# Reading a Helical Face: A Nanobody against a Ribbon-Helix-Helix Domain

How does a binder hold a surface that is oily in the middle and charged around the edges? Greasy side chains suit the centre but do nothing for the charges, while charged side chains suit the rim but pay a price if they are buried in the wrong place. This site poses both demands at once.

The target is a ribbon-helix-helix domain-containing protein from Labrys, and the binder is a nanobody. Every structure here is modelled, and every effect on binding is a prediction drawn from those models, not a measurement.

Target sequence: MRIAGHSTTVRLEAAFWQVLDEMARREGLSTSRLISVLYEEALERHGAAPNFASLLRTVCLLYRGMIPPEG

Starting nanobody sequence: QVQLQESGGGLVQPGGSLRLSCAASGRSISDNAVSWFRQAPGKEREFVATASTSGSNTFYADSVQGRFTVSRDNAKNTVYLQMNSLKPEDTAVYYCAILVRYSPGSYGVYWGQGTQVTVSS

The two are predicted to dock like this:
């Protein structure tokens, strides 16, 4: 996987990948591009992105909270 | 640009109740879902509950279902977590968080400072 032009590995449970894919589709982005945007935002605010997998899990959980589950 | 502050934590006996508040400043949160997370010592931060943007839909972690209730007061720009029937395993620092969409495809997560909840005899 490439994030912000870099090759890297992000370890997440399959359910979180499904949420990231849905989020990317709604934004008209590839999943890799969405993840790169989130990474760049973390760098911009904090100067670093430690524990990026934890950030992605948090984003997924919050995103699910913004959109009710489909029956 | 948004700032979140949790309050209402404390020490309580098993079976007791607490109400946490998540007060926002810097912007209205009426268009944001607000979620509660908690982190016990030595554990990863875990999801607790979410109030949707309308305040009518909520989601709870299985471990708190039936005991915790989330609510929203948009006039006060605040979300609450009512915690009943508290157990020692509920001991943690509780955080509220929102996901802000700055523009299409651009998101950021904002966290509060946290409030300690300790459930002990």

On the target, Leu55, Val59, Leu61 and Leu62 supply the oily surface. Glu27 and Glu41 bring negative charge, Arg45 and Arg64 positive charge, and Gly65 offers a flat spot with no side chain. The starting nanobody reaches this face mostly through CDR3, with help from CDR1, CDR2 and the framework.

## The oily centre under CDR3

Problem: Ala97 and Ile98 sit side by side in the binder's CDR3. What follows from Ala97 to Asp together with Ile98 to Val?

Solution: This mutant is predicted to impair binding, so the starting design remains the running best. Both original residues lightly touch the target's Leu62, and the model places neither replacement reliably. A likely reason is that Asp brings a charge towards an oily leucine, though the pair cannot be separated.

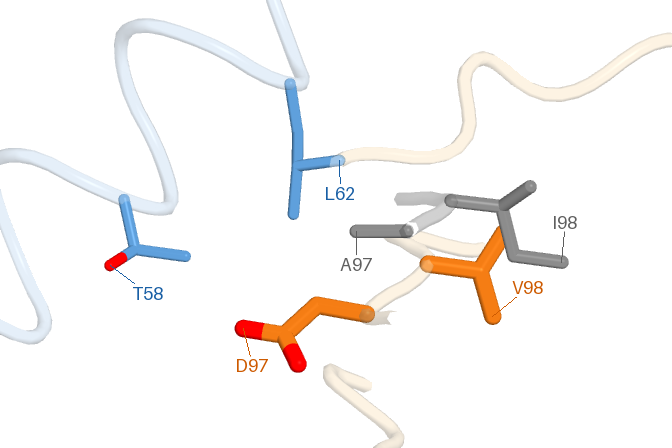
Ala97 to Asp and Ile98 to Val near target Thr58 and Leu62, with the old side chains gray, the new ones orange and the target's residues blue. These views use one predicted model apiece and draw its polar contacts as dashes; the text goes by what most predictions agree on, which may be fewer bonds.

Problem: Leu99 is the next residue in CDR3, and Ser35 lies in CDR1. How does the interface respond to Leu99 to Ala with Ser35 to Gly?

Solution: The modelled interface deteriorates, and the running best is unchanged. Leu99 packs against the target's Val59, Leu62, Tyr63 and Met66, while Ser35 makes only slight contact with Leu62. Neither new residue has a dependable position. Ala offers much less oily surface than Leu, which may explain part of the loss.

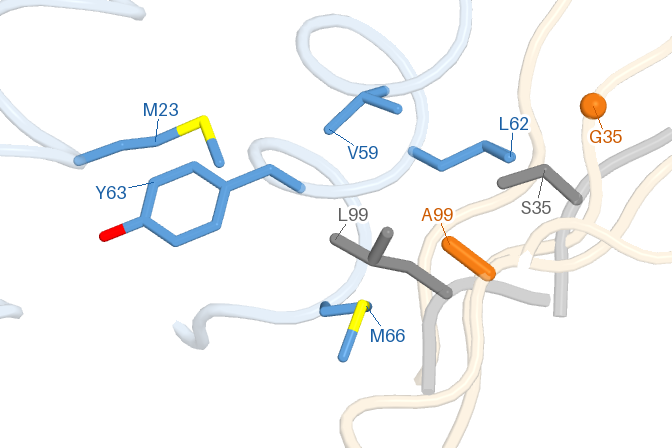
Leu99 to Ala and Ser35 to Gly beside target Met23, Val59, Leu62, Tyr63 and Met66.

## The Glu41 edge and the CDR2 rim

Problem: Tyr102 of CDR3 reaches the charged edge of the site. Is an aromatic ring with a hydroxyl better here than a plain oily chain, as in Tyr102 to Leu?

Solution: The single change is predicted to improve binding, and Leu102 joins the running best. Tyr102 grazes the target's Glu41 and Arg45; Leu102 keeps only the light touch on Glu41. Elsewhere, the binder's Val109 gains packing on the target's Thr58. The contacts at position 102 do not themselves explain the gain.

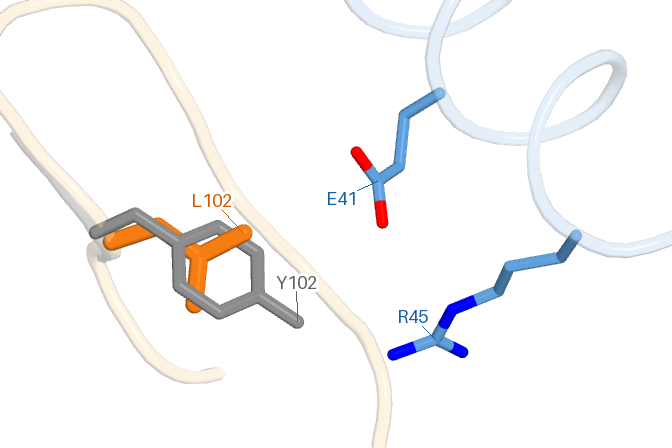
Tyr102 to Leu near target Glu41 and Arg45.

Problem: Thr50 belongs to CDR2, and Ile98 to CDR3. Can both become valine, through Thr50 to Val and Ile98 to Val?

Solution: The mutant scores below the running best in the modelling and is set aside. Thr50 had brushed the target's Leu61 and Gly65, and Ile98 had brushed Leu62; both valines are left without a trustworthy placement. Val lacks Thr's hydroxyl and is smaller than Ile, but the lost contacts are too faint to say which matters.

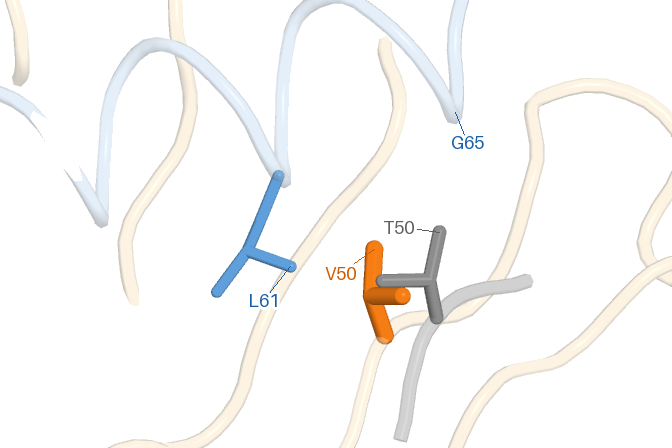
Thr50 to Val near target Leu61 and Gly65.

Problem: Position 102 now holds Leu. How much of that side chain is needed, if Leu102 to Ala is the only change?

Solution: The modelled interaction gets weaker, and Leu102 stays. Its slight contact with the target's Glu41 disappears with Ala, and the binder's Ser35 also loses its packing on Leu62. The smaller side chain probably cannot reach across to the target.

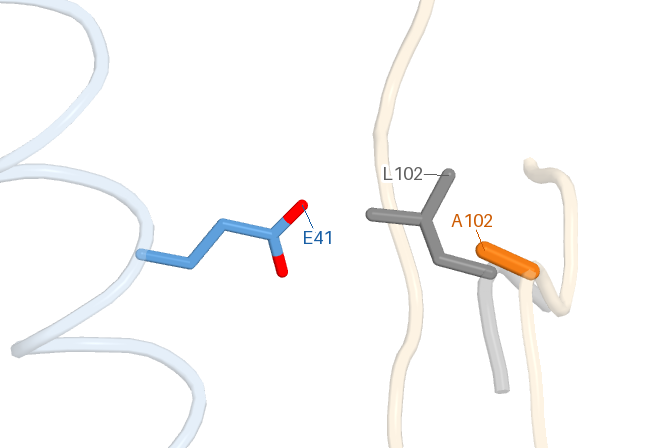
Leu102 to Ala near target Glu41.

## Tyr107, Leu99 and the surface beneath CDR2

Problem: Tyr107 stands in CDR3, near the target's acidic Glu27. Would another ring that can hydrogen-bond serve, in Tyr107 to His combined with Thr50 to Val?

Solution: This mutant is predicted to be strongly deleterious, and the running best stands. Tyr107 packs on the target's Met23 and Glu27 and hydrogen-bonds to Glu27; Thr50 only skims Leu61 and Gly65. Confidence in both new positions is lost. His has a smaller, more polar ring than Tyr, a plausible handicap beside Met23, but Val50 may share the blame.

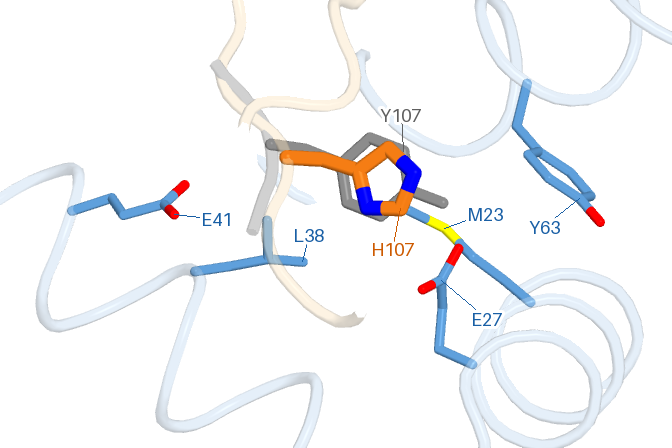
Tyr107 to His near target Met23, Glu27, Leu38, Glu41 and Tyr63.

Problem: Phe59 lies in CDR2. What if it grows, Phe59 to Trp, while position 102 returns to its earlier residue, Leu102 to Tyr?

Solution: Binding is predicted to be impaired, and neither change is kept. Phe59 packs on the target's Leu61 and Arg64, whereas Trp59 packs on Gly65 instead. Tyr102 does gain a hydrogen bond to Arg45, but the side chain of the binder's Asn57 loses its bonds to the backbone of Arg64 and Ile67. The bulk of Trp may disturb this neighbourhood.

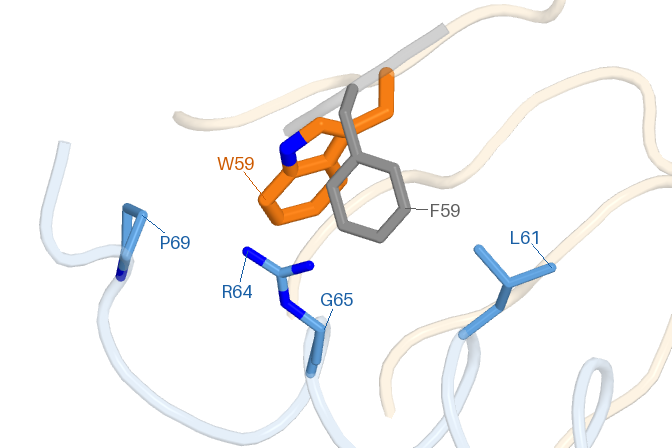
Phe59 to Trp near target Leu61, Arg64, Gly65 and Pro69.

Problem: Position 107 faces an acid. What happens when it becomes an acid too, Tyr107 to Glu, alongside Ser54 to Tyr in CDR2?

Solution: The mutant is predicted to be deleterious, and Tyr107 remains. Its packing on Met23 and Glu27 and its hydrogen bond to Glu27 give way to a Glu that the model cannot place firmly. Two negative charges near each other would be expected to repel. Ser54 had no steady contact to lose, and Tyr54 gains no reliable one.

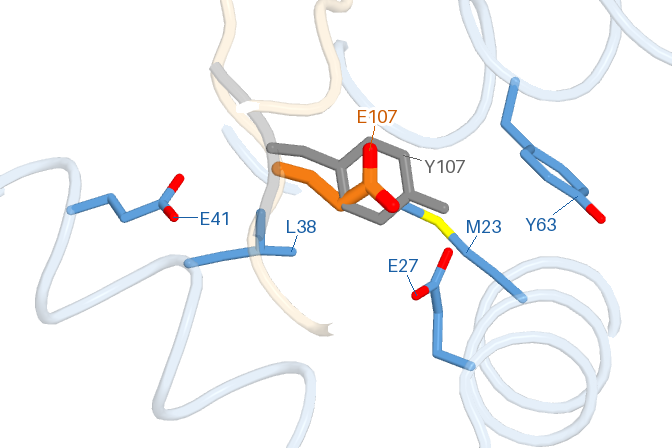
Tyr107 to Glu near target Met23, Glu27, Leu38, Glu41 and Tyr63.

Problem: How far can Leu99 be cut back? Take Leu99 to Gly, with Ser106 to Asn further along CDR3.

Solution: The modelled interface deteriorates badly, leaving the running best untouched. Leu99 packs on the target's Val59, Leu62 and Tyr63, and Gly has no side chain to replace that oily contact. Ser106 merely grazes Val37, and Asn106 finds no convincing position. The missing leucine is the likelier cause, though the pair does not prove it.

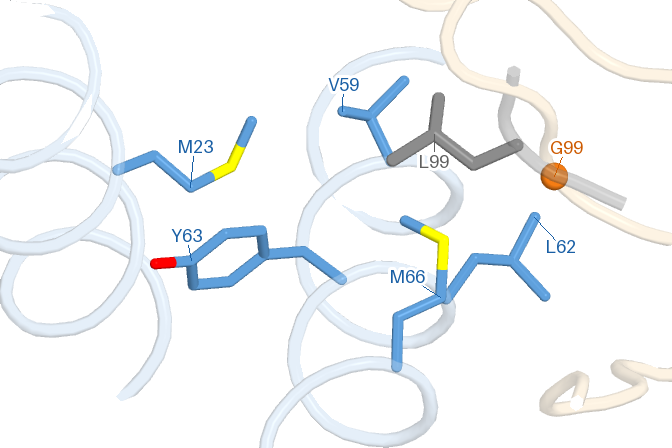
Leu99 to Gly near target Met23, Val59, Leu62, Tyr63 and Met66.

Problem: Two small residues, Ser52 in CDR2 and Gly105 in CDR3, lie close to the target. Is there room for Ser52 to Arg and Gly105 to His?

Solution: In the modelling the mutant scores below the running best, which is retained. Ser52 packs on the target's Gly65, and the backbone of Gly105 hydrogen-bonds to Glu27; after the changes, neither residue is placed with confidence. Both newcomers are far larger, so crowding is a reasonable inference, but not one that singles out either position.

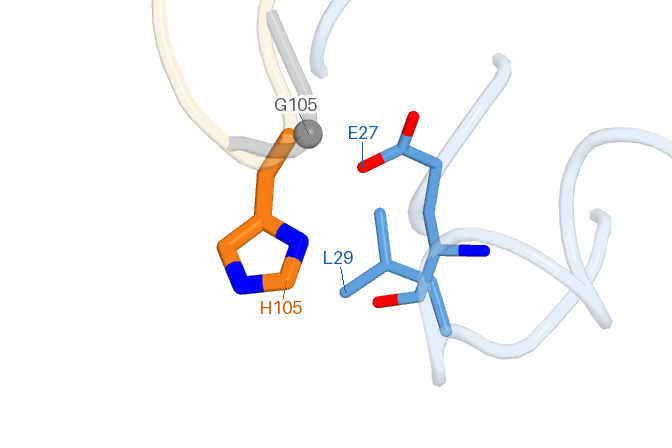
Gly105 to His near target Glu27 and Leu29.

Problem: If Phe59 becomes a branched oily residue, Phe59 to Ile, and position 102 again goes from Leu102 to Tyr, does the surface still hold?

Solution: The modelled interaction gets weaker, and the running best keeps Phe59 and Leu102. Phe59's packing on Leu61 and Arg64 vanishes, since Ile59 makes no steady contact. Tyr102 only brushes Glu41 and Arg45, and the binder's Val109 loses its packing on the target's Thr58. Ile lacks the broad aromatic face of Phe, which may contribute.

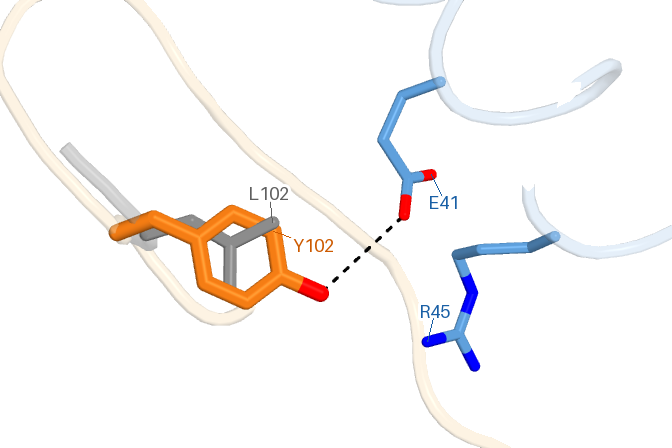
Leu102 to Tyr near target Glu41 and Arg45.

Problem: Can bulk be shifted between neighbours in CDR3, with Ile98 to Phe and Leu99 to Val?

Solution: Binding is predicted to be greatly impaired, and the exchange is dropped. Ile98's faint touch on Leu62 and Leu99's packing on Val59, Leu62 and Tyr63 both lose their confident placement. Val is still oily but smaller than Leu, so it may fill the site less well; the larger Phe98 may also interfere.

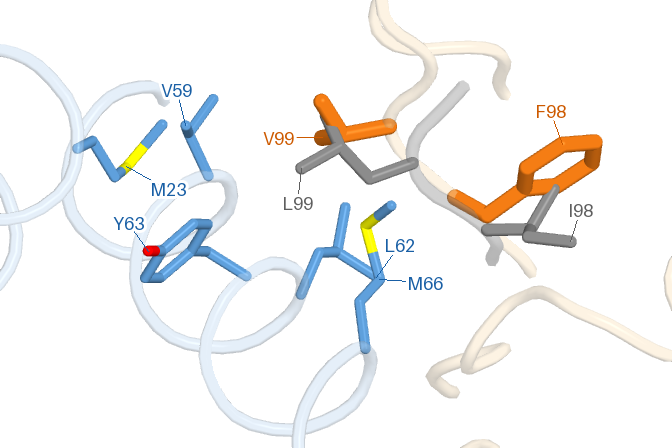
Ile98 to Phe and Leu99 to Val near target Met23, Val59, Leu62, Tyr63 and Met66.

## The upper helix: Val37, Glu41 and Arg45

Problem: Ser106 and Gly108 in CDR3 are both small. What do Ser106 to Arg and Gly108 to Ala do beside a helix carrying both charges?

Solution: The mutant is predicted to be beneficial and becomes the running best. Ser106 had only grazed Val37; Arg106 packs on it and forms a salt bridge with Glu41. Gly108's light touch on Arg45 becomes packing by Ala108 on Glu41 and Arg45. The matching of opposite charges at Glu41 probably helps, but the two changes arrive together.

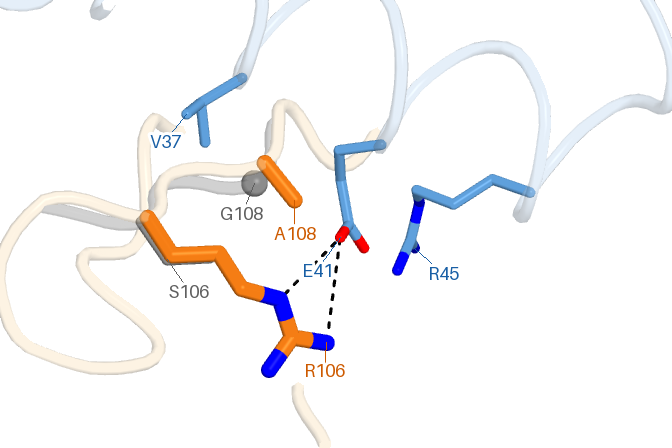
Ser106 to Arg and Gly108 to Ala near target Val37, Glu41 and Arg45.

Problem: What if the charge at position 106 is reversed, Arg106 to Asp, while Ala33 to Pro alters CDR1?

Solution: The modelled interface deteriorates sharply, and Arg106 and Ala33 stay. Arg106 loses its packing on Val37 and its salt bridge with Glu41, Ala33 its packing on Gly65, and neither replacement sits reliably. Asp facing Glu41 sets like charge against like, a probable penalty, though Pro33 may add its own.

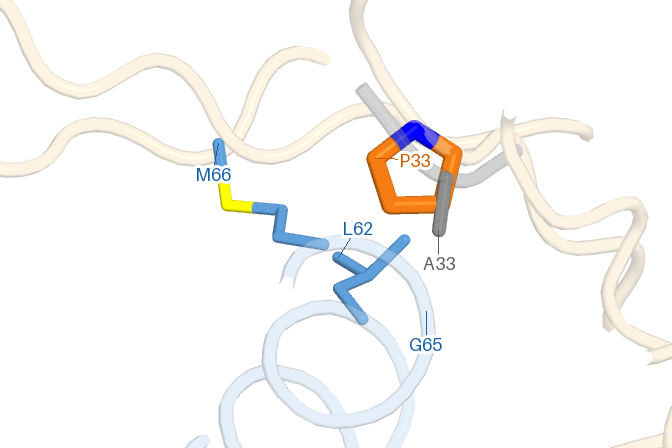
Ala33 to Pro near target Leu62, Gly65 and Met66.

## The Glu27 corner and the Gly65 surface

Problem: Pro104 in CDR3 lies near Glu27, while the binder's own Thr58 is in CDR2. What do Pro104 to Arg and Thr58 to Asn bring?

Solution: The mutant scores above the running best in the modelling and takes its place. Yet the contacts scarcely move: position 104 touches Glu27 lightly before and after, and position 58 has no steady contact either way. A positive charge near Glu27 could help, but the contacts do not settle the matter.

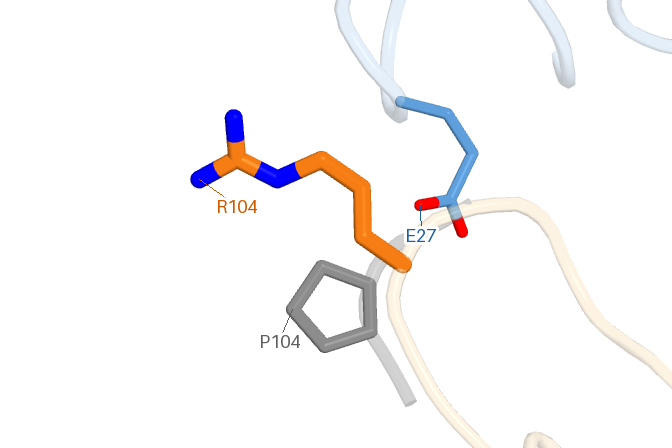
Pro104 to Arg near target Glu27.

Problem: Does Phe59 to Trp fare differently with Leu102 in place, now joined by Asp31 to Pro in CDR1?

Solution: It is predicted to impair binding, so both changes are discarded. Trp59 keeps packing on Arg64 and adds Gly65, but gives up Leu61. Position 31 skims Met66 as before, and the binder's Thr53 even gains packing there. Losing the oily contact with Leu61 may outweigh these gains.

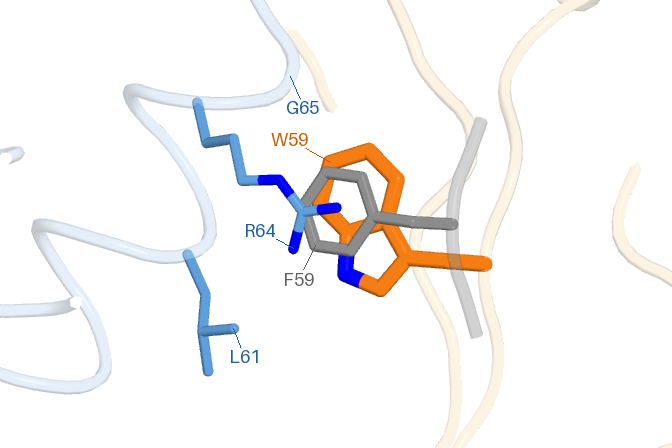
Phe59 to Trp near target Leu61, Arg64 and Gly65.

Problem: Does Ser52 need its hydroxyl? Ser52 to Ala, made alone, asks exactly that.

Solution: The change is predicted to be neutral, and the running best keeps Ser52. Either residue packs on the target's Gly65, which suggests that small size matters more here than polarity.

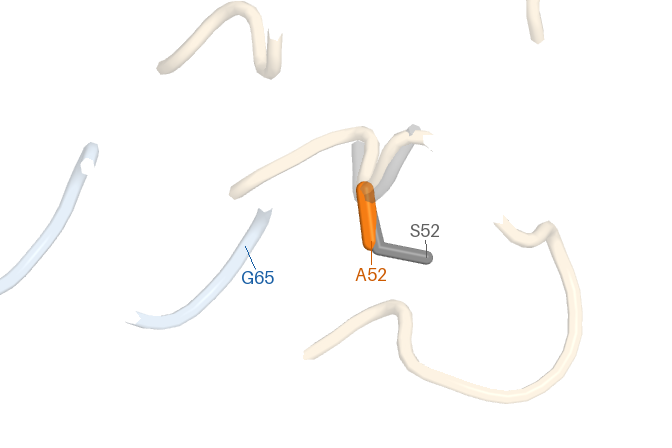
Ser52 to Ala near target Gly65.

Problem: Can a little polarity be added around the same surface, through Ala33 to Ser in CDR1 and Asn57 to Asp in CDR2?

Solution: Predicted binding is about level, and the running best is retained. The side chain of Ser33 gains a hydrogen bond to the backbone of Leu62 while still packing on Gly65, and position 57 packs on Pro69 in both forms. The extra bond brings no visible advantage, and the contacts do not say why.

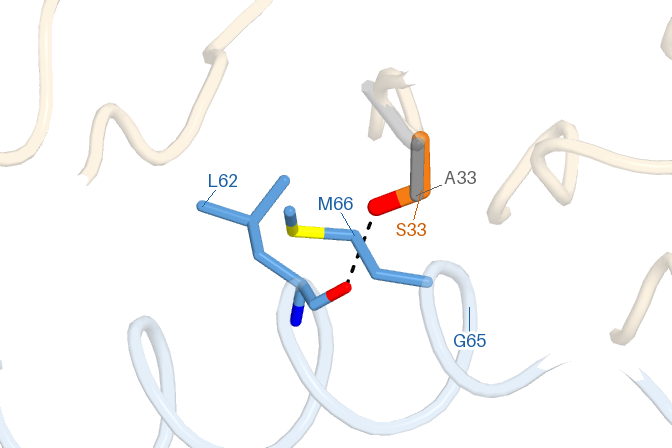
Ala33 to Ser near target Leu62, Gly65 and Met66.

## What this target wants from a binder

The overall best design carries Leu102, Arg106, Ala108, Asn58 and Arg104, and is predicted to bind far better than the starting nanobody.

Final nanobody sequence: QVQLQESGGGLVQPGGSLRLSCAASGRSISDNAVSWFRQAPGKEREFVATASTSGSNNFYADSVQGRFTVSRDNAKNTVYLQMNSLKPEDTAVYYCAILVRLSRGRYAVYWGQGTQVTVSS

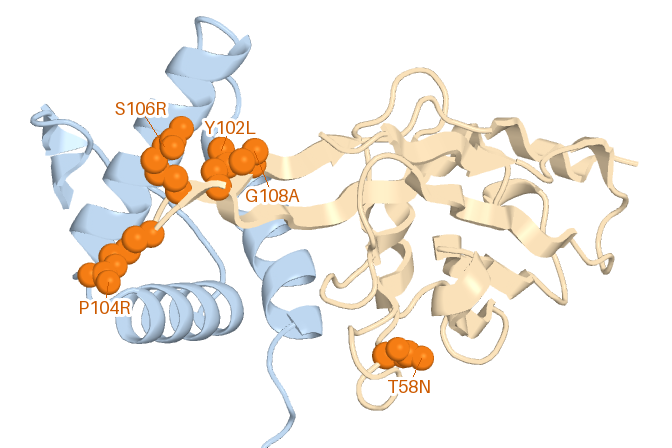
The whole final complex, with the target pale blue, the binder pale orange and the side chains that differ from the start as orange spheres.

For the oily centre, the predictions favor Leu99: Ala, Gly and Val all fare worse there, each with a companion change. Phe59 likewise looks preferable to Trp or Ile above Leu61 and Arg64, again in combined mutants. Leu102 has firmer support, since single changes favor it over both Tyr and Ala.

Around the rim, charge should complement charge. Arg106 suits Glu41, though it arrived with Ala108, and its reversal to Asp came with Pro33. Tyr107 combines packing with a hydrogen bond to Glu27, and both His and Glu look poor there in pairs. Arg101 also forms a salt bridge with Glu27 and was never varied. Arg104 and Asn58 are favored only as a pair.

Near Gly65, small residues are the safe choice. Ser or Ala serves equally at 52, and Ala or Ser at 33 seems comparable. The predictions advise against shrinking the central leucine, placing acids opposite Glu27 or Glu41, and crowding positions 52 and 105 together. They also show that an added hydrogen bond is no guarantee of a better design.